# Nanobody variants against bacterial ribosomal protein uL24

Target, large ribosomal subunit protein uL24: MKIKTGDNVKVLTGKDHGKTGKVTQTLFHEQKQRWFVVVEGLNAMKRHMKPRQRGEKGQVLELSRPVDASNVMVIDPSSKKPTRVGYKKEGSTKKRIAKVSGEYLD

Starting nanobody: EVQLVESGGGLVQPGGSLTLSCAASGSIFGIPVMAWYRQAPGKKRELVAGIYSTGKTIYADSVKGRFTISRDNAKNSVYLQMNSLRAEDTAVYYCAVVTYNDGEEAHWGQGTLVTVSS

Folding the sequences together gives this model.
Amino acid sequence: MKIKTGDNVKVLTGKDHGKTGKVTQTLFHEQKQRWFVVVEGLNAMKRHMKPRQRGEKGQVLELSRPVDASNVMVIDPSSKKPTRVGYKKEGSTKKRIAKVSGEYLD
Amino acid sequence: EVQLVESGGGLVQPGGSLTLSCAASGSIFGIPVMAWYRQAPGKKRELVAGIYSTGKTIYADSVKGRFTISRDNAKNSVYLQMNSLRAEDTAVYYCAVVTYNDGEEAHWGQGTLVTVSS
């Protein structure tokens, strides 16, 4: 997958369209066979954490739900613009580049 | 199904230290939150510390400065370093996680006993 933890991304679709944030996790969904990303502060929901004991009040947590990786685009840190991700061979490995600027993303 | 395995509990003197560990296993899509709760005899279960996948932490006021929560995302494990233990820290400590699996389910361990006594 082209997107890595630590990248800044722009959301392309849905209720957070146009918003930006840092990728905190990349997740592969086995049943859907698709990559998802968690973007800090976006796609938030409140979750009640249920205690095991009856009658105790659960804790309320705010969580950022995963979004399909195809619905976000990397922001090139050098140009500050959304970019497609390319690759450039560097020795025995490939490094990610921002196609919009040609600069390394790694 | 997600399984949680806790370890590290035991008997310790006041002022001593313990490290609790908990590993999550099974079919896991992702773990946004891991936490430690505790329950002393006759008391309600209370949050001790929590840690988000981002590294953001929360602590109960009673343990701030003495306890440190950490996690290892590669091992799906959470740790609680407990220093400067006091008699009032005596409790069964429970590992808890929230997963991104269907319904963002919360899962709980069986508990590990910590006894702080002279």

The site lay mostly on the target's strands. Binder Phe29 and Tyr100 covered a patch around target Leu27, Phe36, Val38 and Pro66, while binder Pro32, Val33, Val98 and Glu104 met a stretch including target Met45, Arg47, Met49, Leu61 and Leu63.

All structures and binding outcomes were computed, not measured. Numbering is sequential along each chain, with no antibody scheme, and residues not labelled as the target's are the binder's.

## The CDR loops along the target's strands

Gly30Glu with Ala106Leu was worth a look, because the pair was predicted to impair binding. Gly30 had only grazed target Leu27, and Ala106 target Arg47 and Met49. The new complex could not be modelled reliably, so its contacts offered no explanation. The starting nanobody remained the parent sequence, the best design so far and the basis for the next.

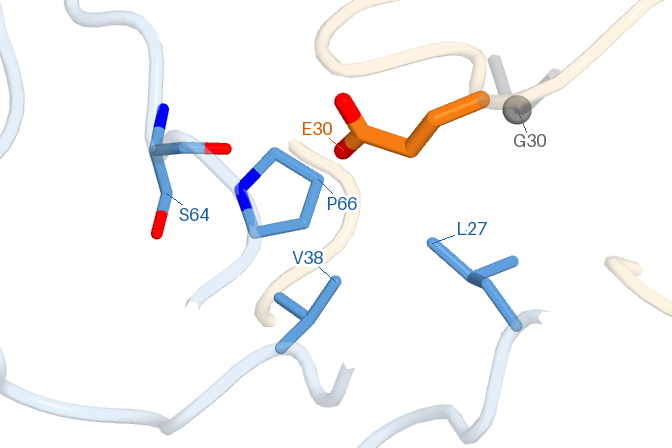
Gly30Glu near target Leu27, Val38 and Pro66, with the old side chain gray, the new one orange and target residues blue. Dashes in these pictures mark polar contacts in a single prediction; the text counts only contacts that most of the models share.

Phe29Met with Ser53Asp weakened predicted affinity. Phe29 had nestled among target Leu27, Phe28, His29, Phe36 and Pro66, and Ser53 had hydrogen-bonded to target Gln25. Losing the ring or adding a charge could have been responsible, but the pose was too uncertain to tell. Neither mutation was kept.

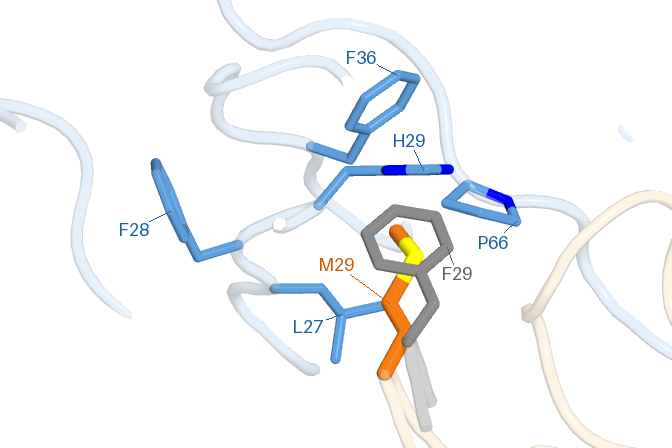
Phe29Met among target Leu27, Phe28, His29, Phe36 and Pro66.

Relative to the parent sequence, Tyr52Val left the modelled association about the same. Tyrosine had skimmed target Leu61, Glu62 and Leu63, whereas valine settled against both leucines. Gains elsewhere, such as Ile58 on target Gln59 and Leu61, may have been offset by losses, including Val98 on target Met49. Tyr52 stayed.

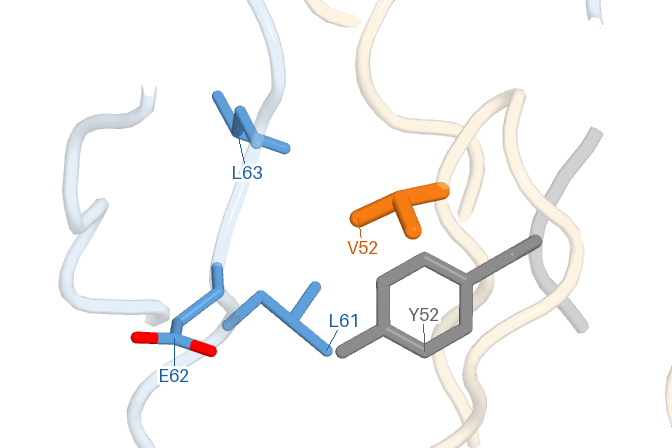
Tyr52Val beside target Leu61, Glu62 and Leu63.

With Tyr100Thr and Ala106Val in place, the binder was predicted to underperform the parent sequence. Tyr100 had covered target Leu27, Val38 and Pro66 and hydrogen-bonded to the backbone of target Ser64. Threonine probably lacked that reach, though no dependable pose emerged and Val106 may have contributed. Both were dropped.

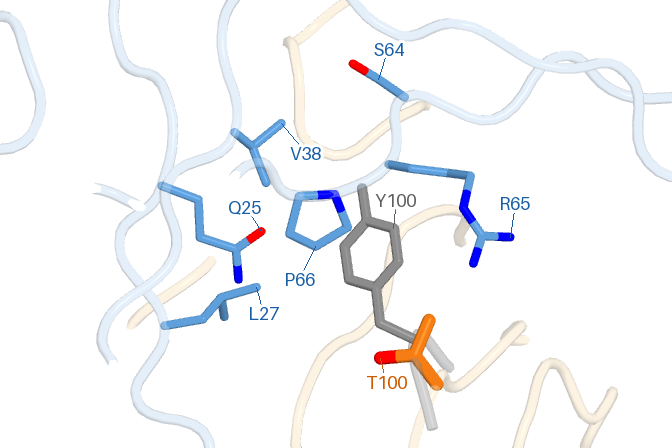
Tyr100Thr near target Leu27, Val38, Ser64 and Pro66.

After Gly30Tyr and Glu104Phe, the binder showed a computed gain in affinity. Where glycine had offered no side chain, Tyr30 lay against target Gln25, Leu27, Val38 and Pro66. Phe104 kept glutamate's contacts with target Met45 and Arg47, apart from a backbone hydrogen bond to the latter, and also reached target Leu63 and Arg65.

The extra buried surface plausibly outweighed the lost hydrogen bonds, which included those from Ser53 to target Gln25 and from Arg45 to target Glu56. Both mutations entered the parent sequence, their separate contributions unresolved.

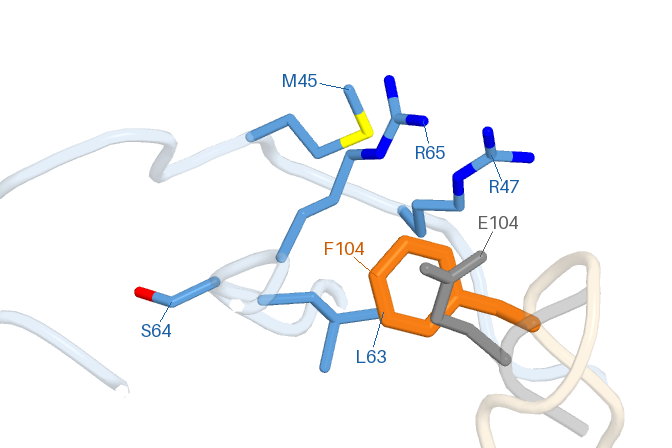
Glu104Phe with target Met45, Arg47, Leu63 and Arg65.

## CDR1 and its neighbours on the hydrophobic patches

Phe29Asn with Ala96Val merited a note, because it was predicted to impair binding severely. Small, polar asparagine seemed a poor substitute for a ring beside target Leu27 and Phe36. Ala96 had only brushed target Met49, but without a trustworthy pose, crowding by valine could not be excluded. The pair was discarded.

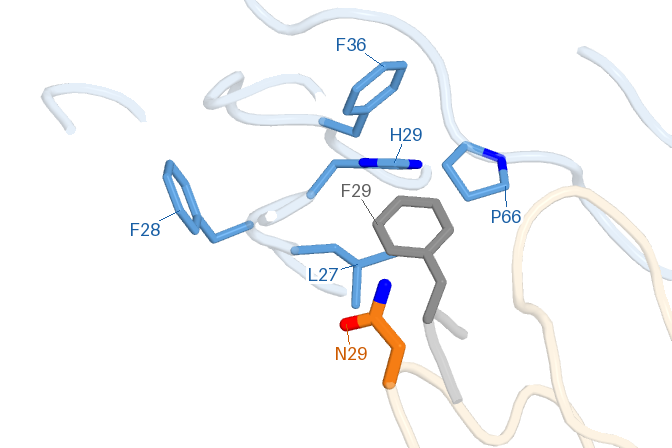
Phe29Asn beside target Leu27, Phe28, His29 and Phe36.

For Phe29Met with Ser53Thr, the prediction was weaker affinity, and the parent sequence stood. Methionine preserved most of the ring's contacts but missed target Phe28, suggesting that a flexible chain filled this patch less fully. Position 53 was marginal as either residue, with threonine just reaching target Gln25.

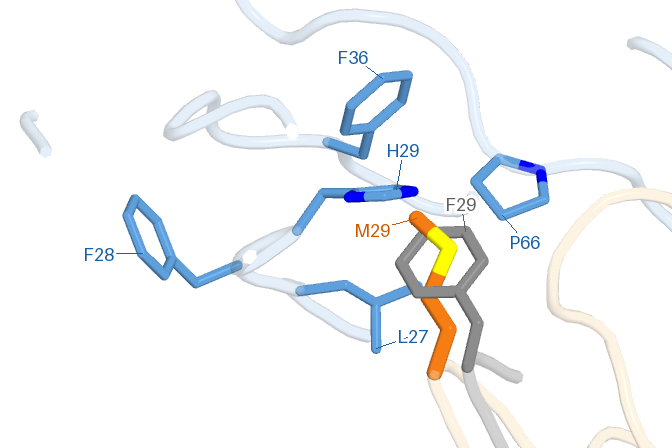
Phe29Met with target Leu27, Phe28, His29 and Phe36.

Relative to the parent sequence, Thr54Ser with Tyr100Arg weakened the modelled association and was set aside. Serine lost threonine's contact with target Thr24. Tyr100, by now resting on target Arg65 and Pro66, gave way to an arginine that met only the former, possibly at the cost of charge repulsion. Val33 also left target Leu61.

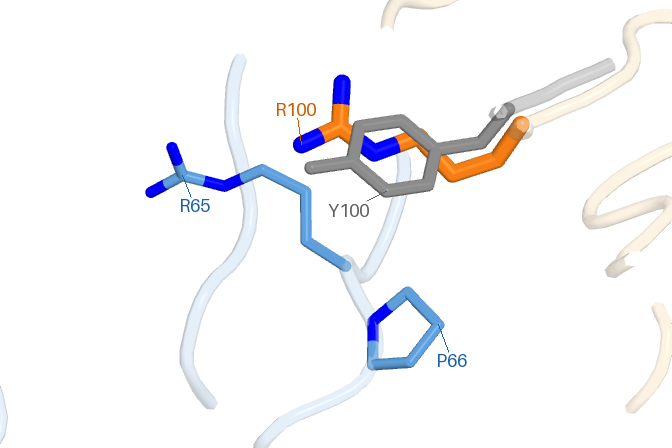
Tyr100Arg next to target Arg65 and Pro66.

With Val33Leu and Tyr52Lys in place, the binder was predicted to outbind the parent sequence. Leu33 retained valine's contacts with target Leu61 and Leu63 and extended to target Met49. Replacing a loosely engaged tyrosine, Lys52 ran along target Leu63 and hydrogen-bonded to the backbone of target Glu62, a role suited to its long chain and amine tip. Asn101 also gained packing and a hydrogen bond with target His29. Either mutation could have driven the gain, and both were carried forward.

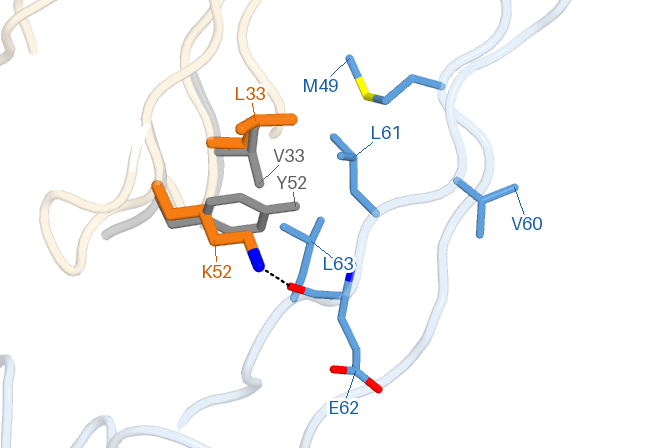
Val33Leu and Tyr52Lys with target Met49, Leu61, Glu62 and Leu63.

After Phe29Leu and Leu33Ile, predicted affinity fell, so neither was kept. Leu29 missed target Phe28 and Phe36, while Ile33 held target Leu63 but lost target Met49 and Leu61. Hydrogen bonds elsewhere were both made and broken. Both replacements were hydrophobic, which suggested that size and branching mattered too.

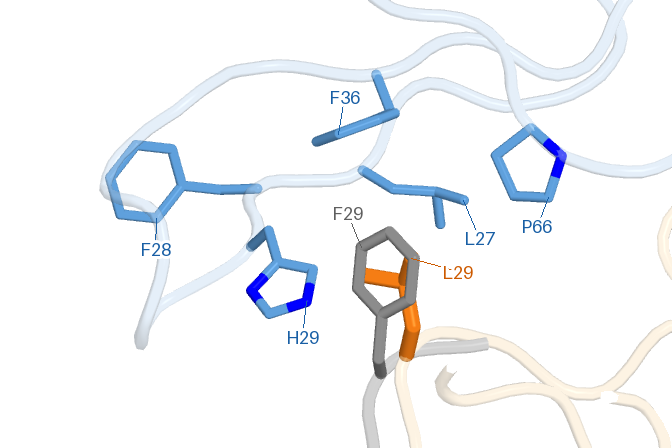
Phe29Leu among target Leu27, Phe28, His29 and Phe36.

Phe29Ile with Phe104Trp deserved a look, because it impaired computed binding. Of the target residues around the old Phe29 ring, isoleucine retained only His29. The larger Trp104 still met target Met45, Leu63 and Arg65, but no longer target Arg47. New contacts from Tyr30 and Ile58 apparently did not compensate, and the parent sequence stood.

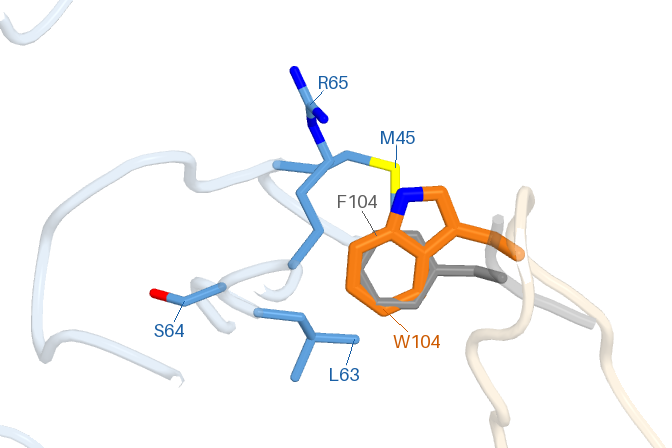
Phe104Trp near target Met45, Leu63 and Arg65, with the old binder laid onto the new pose.

Phe29Leu with Pro32Trp sharply weakened predicted affinity and was discarded. Pro32 had sat against target Leu63, where a bulky indole might not fit, and leucine had already covered less of the Phe29 patch in an earlier design. No reliable pose was available to check either explanation.

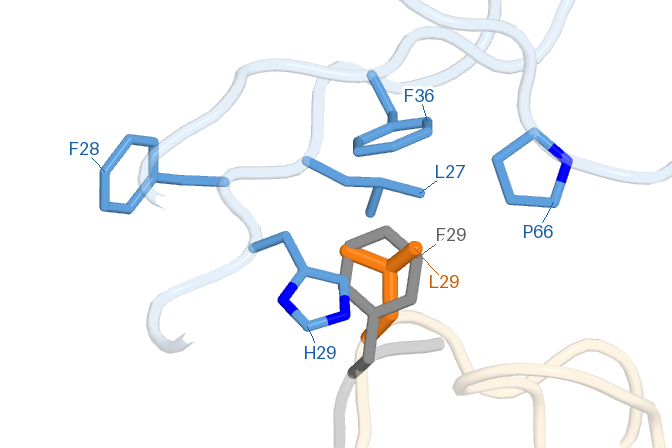
Phe29Leu with target Leu27, Phe28, Phe36 and Pro66.

## CDR3 and the surface around target Arg47 and Arg65

Relative to the parent sequence, Tyr100Ala weakened the predicted association. Alanine lost the contacts with target Arg65 and Pro66. In addition, Asn101 let go of target His29, and Asp102 lost its salt bridge to target Lys32. This single mutation suggested that Tyr100, which was retained, also helped position the neighbouring loop residues.

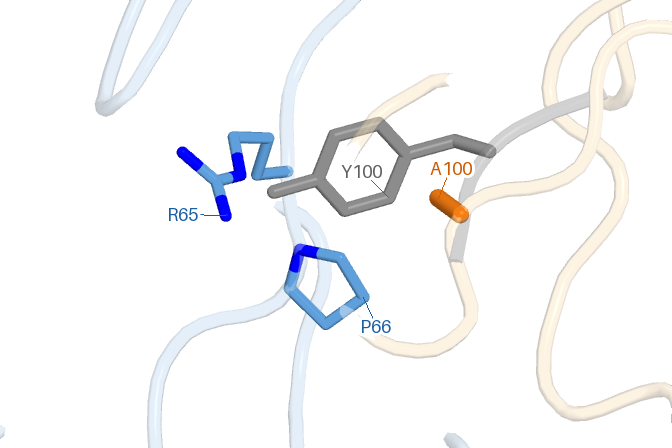
Tyr100Ala beside target Arg65 and Pro66.

With Tyr30Leu and Val98Ile in place, the binder was expected to underperform the parent sequence. Leu30 kept the nonpolar contacts but lost target Gln25, and Asn101 parted from target His29. Ile98 reached target Leu63 as well as Met49, yet this extra packing was evidently not enough. Neither mutation was adopted.

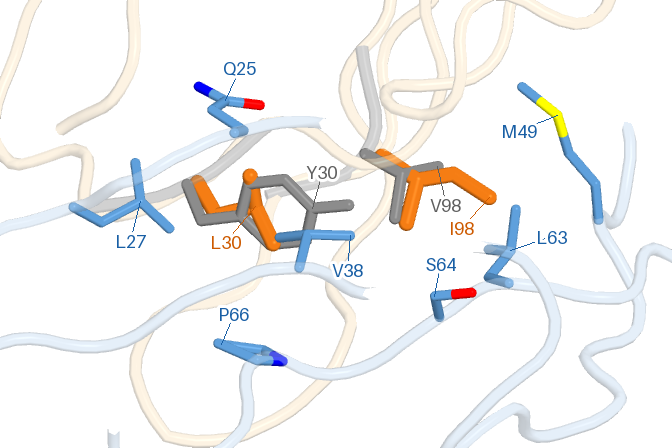
Tyr30Leu and Val98Ile with target Gln25, Leu27, Met49 and Leu63.

After Asp102Leu and Phe104Tyr, the binder showed a large loss in computed affinity. Leu102 gave up the salt bridge to target Lys32 and found no lasting partner. Tyr104 kept target Arg47 and Leu63 but lost target Met45 and Arg65, perhaps because its hydroxyl displaced the ring. The effects could not be separated, and both mutations were dropped.

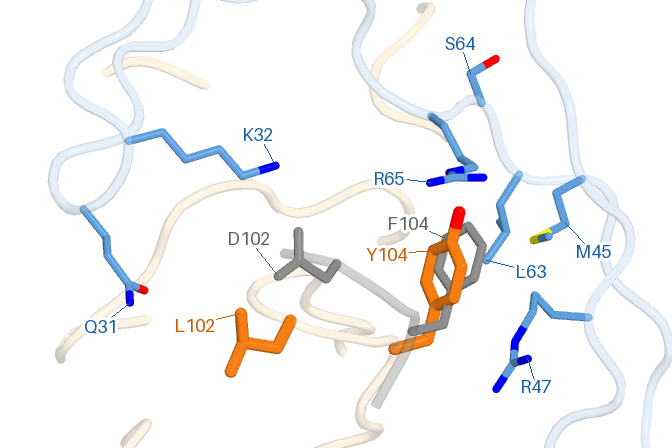
Phe104Tyr and Asp102Leu with target Lys32, Met45, Arg47, Leu63 and Arg65.

Phe29His with Tyr100Asn was worth noting, because it was predicted to impair binding greatly. Both original rings had touched target Pro66, and smaller, more polar residues would presumably cover that region poorly. The pose was too uncertain to confirm this, and the parent sequence was unchanged.

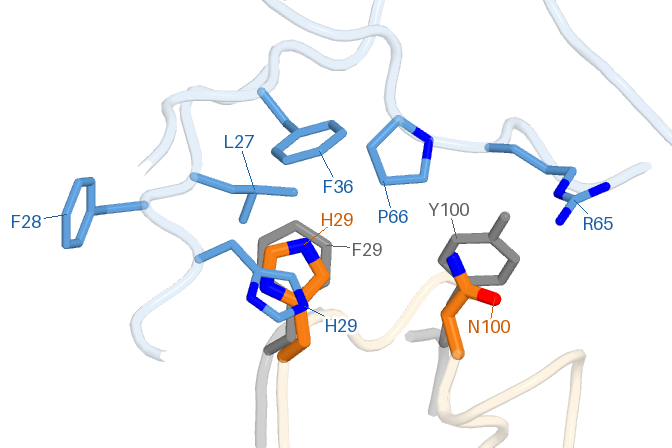
Phe29His and Tyr100Asn near target Leu27, Phe36, Arg65 and Pro66.

Ala106Thr improved predicted affinity. Alanine had made no consistent contact, whereas threonine, with its hydroxyl, hydrogen-bonded to target Arg47. Phe104 ceased to lean on that arginine, while Leu47 and Ile58 gained contact with target Met49, and Ile58 with target Gln59. The benefit belonged to this mutation alone, probably through both the new bond and the adjusted fit. Thr106 joined the parent sequence.

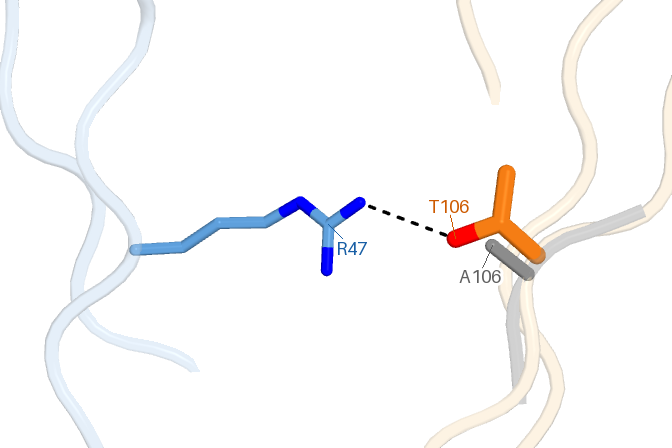
Ala106Thr beside target Arg47, with the old binder laid onto the new pose.

## The Phe29 patch and its flanks

Relative to the parent sequence, Phe29Asp with Lys52Asn weakened the modelled association. Asp29 traded all the ring's packing for a backbone hydrogen bond to target Gln25, consistent with a charge being unwelcome on this largely nonpolar patch. Asn52 still met target Leu61 and the backbone of target Glu62, but lost target Leu63. The pair was not kept.

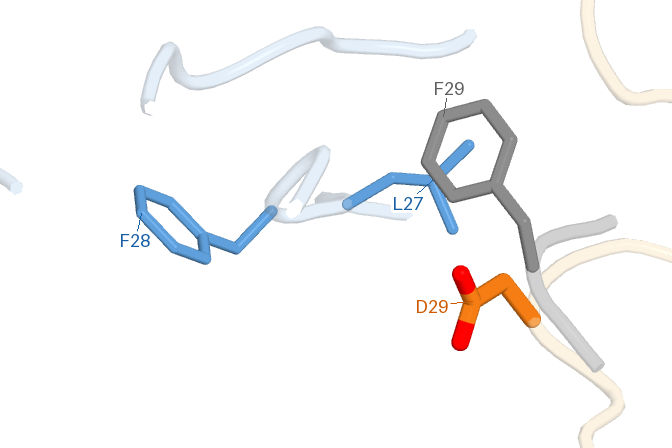
Phe29Asp near target Leu27 and Phe28, with the old binder laid onto the new pose.

With Phe29Met and Tyr100Trp in place, the binder was predicted to fall short of the parent sequence. Met29 touched only target Leu27 and His29. Trp100 met target Arg65 and Pro66 just as tyrosine had, so its bulk added no new partner, and Asp102 replaced Asn101 at target His29. Reduced packing at position 29 was a plausible but unisolated cause. Both mutations were dropped.

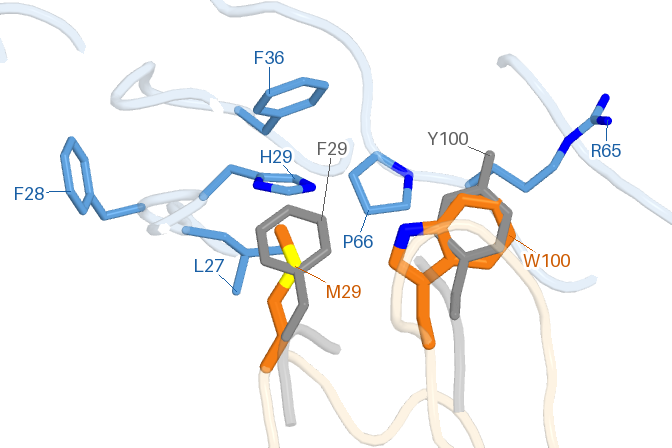
Phe29Met and Tyr100Trp with target Leu27, His29, Arg65 and Pro66.

## The whole interface

The best design carried Gly30Tyr, Val33Leu, Tyr52Lys, Glu104Phe and Ala106Thr. Its predicted binding was far better than the starting nanobody's, and its interface was modelled with confidence.

Final sequence: EVQLVESGGGLVQPGGSLTLSCAASGSIFYIPLMAWYRQAPGKKRELVAGIKSTGKTIYADSVKGRFTISRDNAKNSVYLQMNSLRAEDTAVYYCAVVTYNDGFETHWGQGTLVTVSS

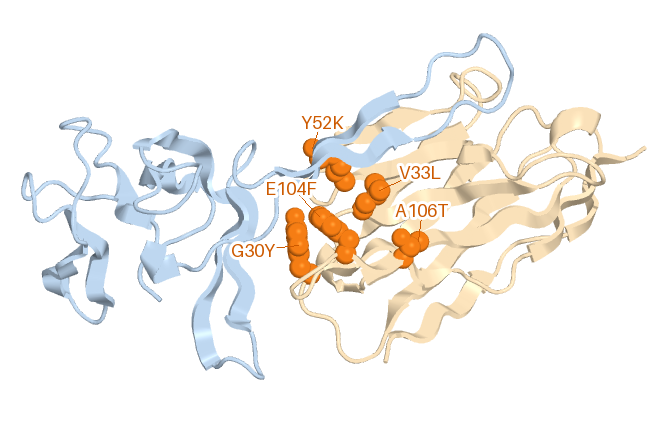
The final complex, target pale blue and binder pale orange, with side chains that differ from the start as orange spheres.

The predictions favored aromatic coverage of the target's exposed hydrophobic surface: Phe29 and Tyr30 around target Leu27 and Pro66, Tyr100 on target Arg65 and Pro66, and Phe104 across target Met45, Leu63 and Arg65. Every design replacing Phe29 fared worse, although each carried a second mutation, while Tyr100 had the support of a single substitution.

Along target Met49, Leu61 and Leu63, the models favored compact Pro32, a leucine at 33 and, alongside it, a lysine at 52 able to pack and reach the target's backbone. Polar residues suited the edges where they had partners: Asn101 with target His29, Asp102 with target Lys32, and Thr106 with target Arg47.

The predictions argued against polar, charged or aliphatic replacements at 29, small or positive residues at 100, and giving up the acid at 102, though mostly on the evidence of paired mutations. They also gave no support to bulk for its own sake, since designs with tryptophan at 32, 100 or 104, or tyrosine at 104, all fell behind their parent sequences.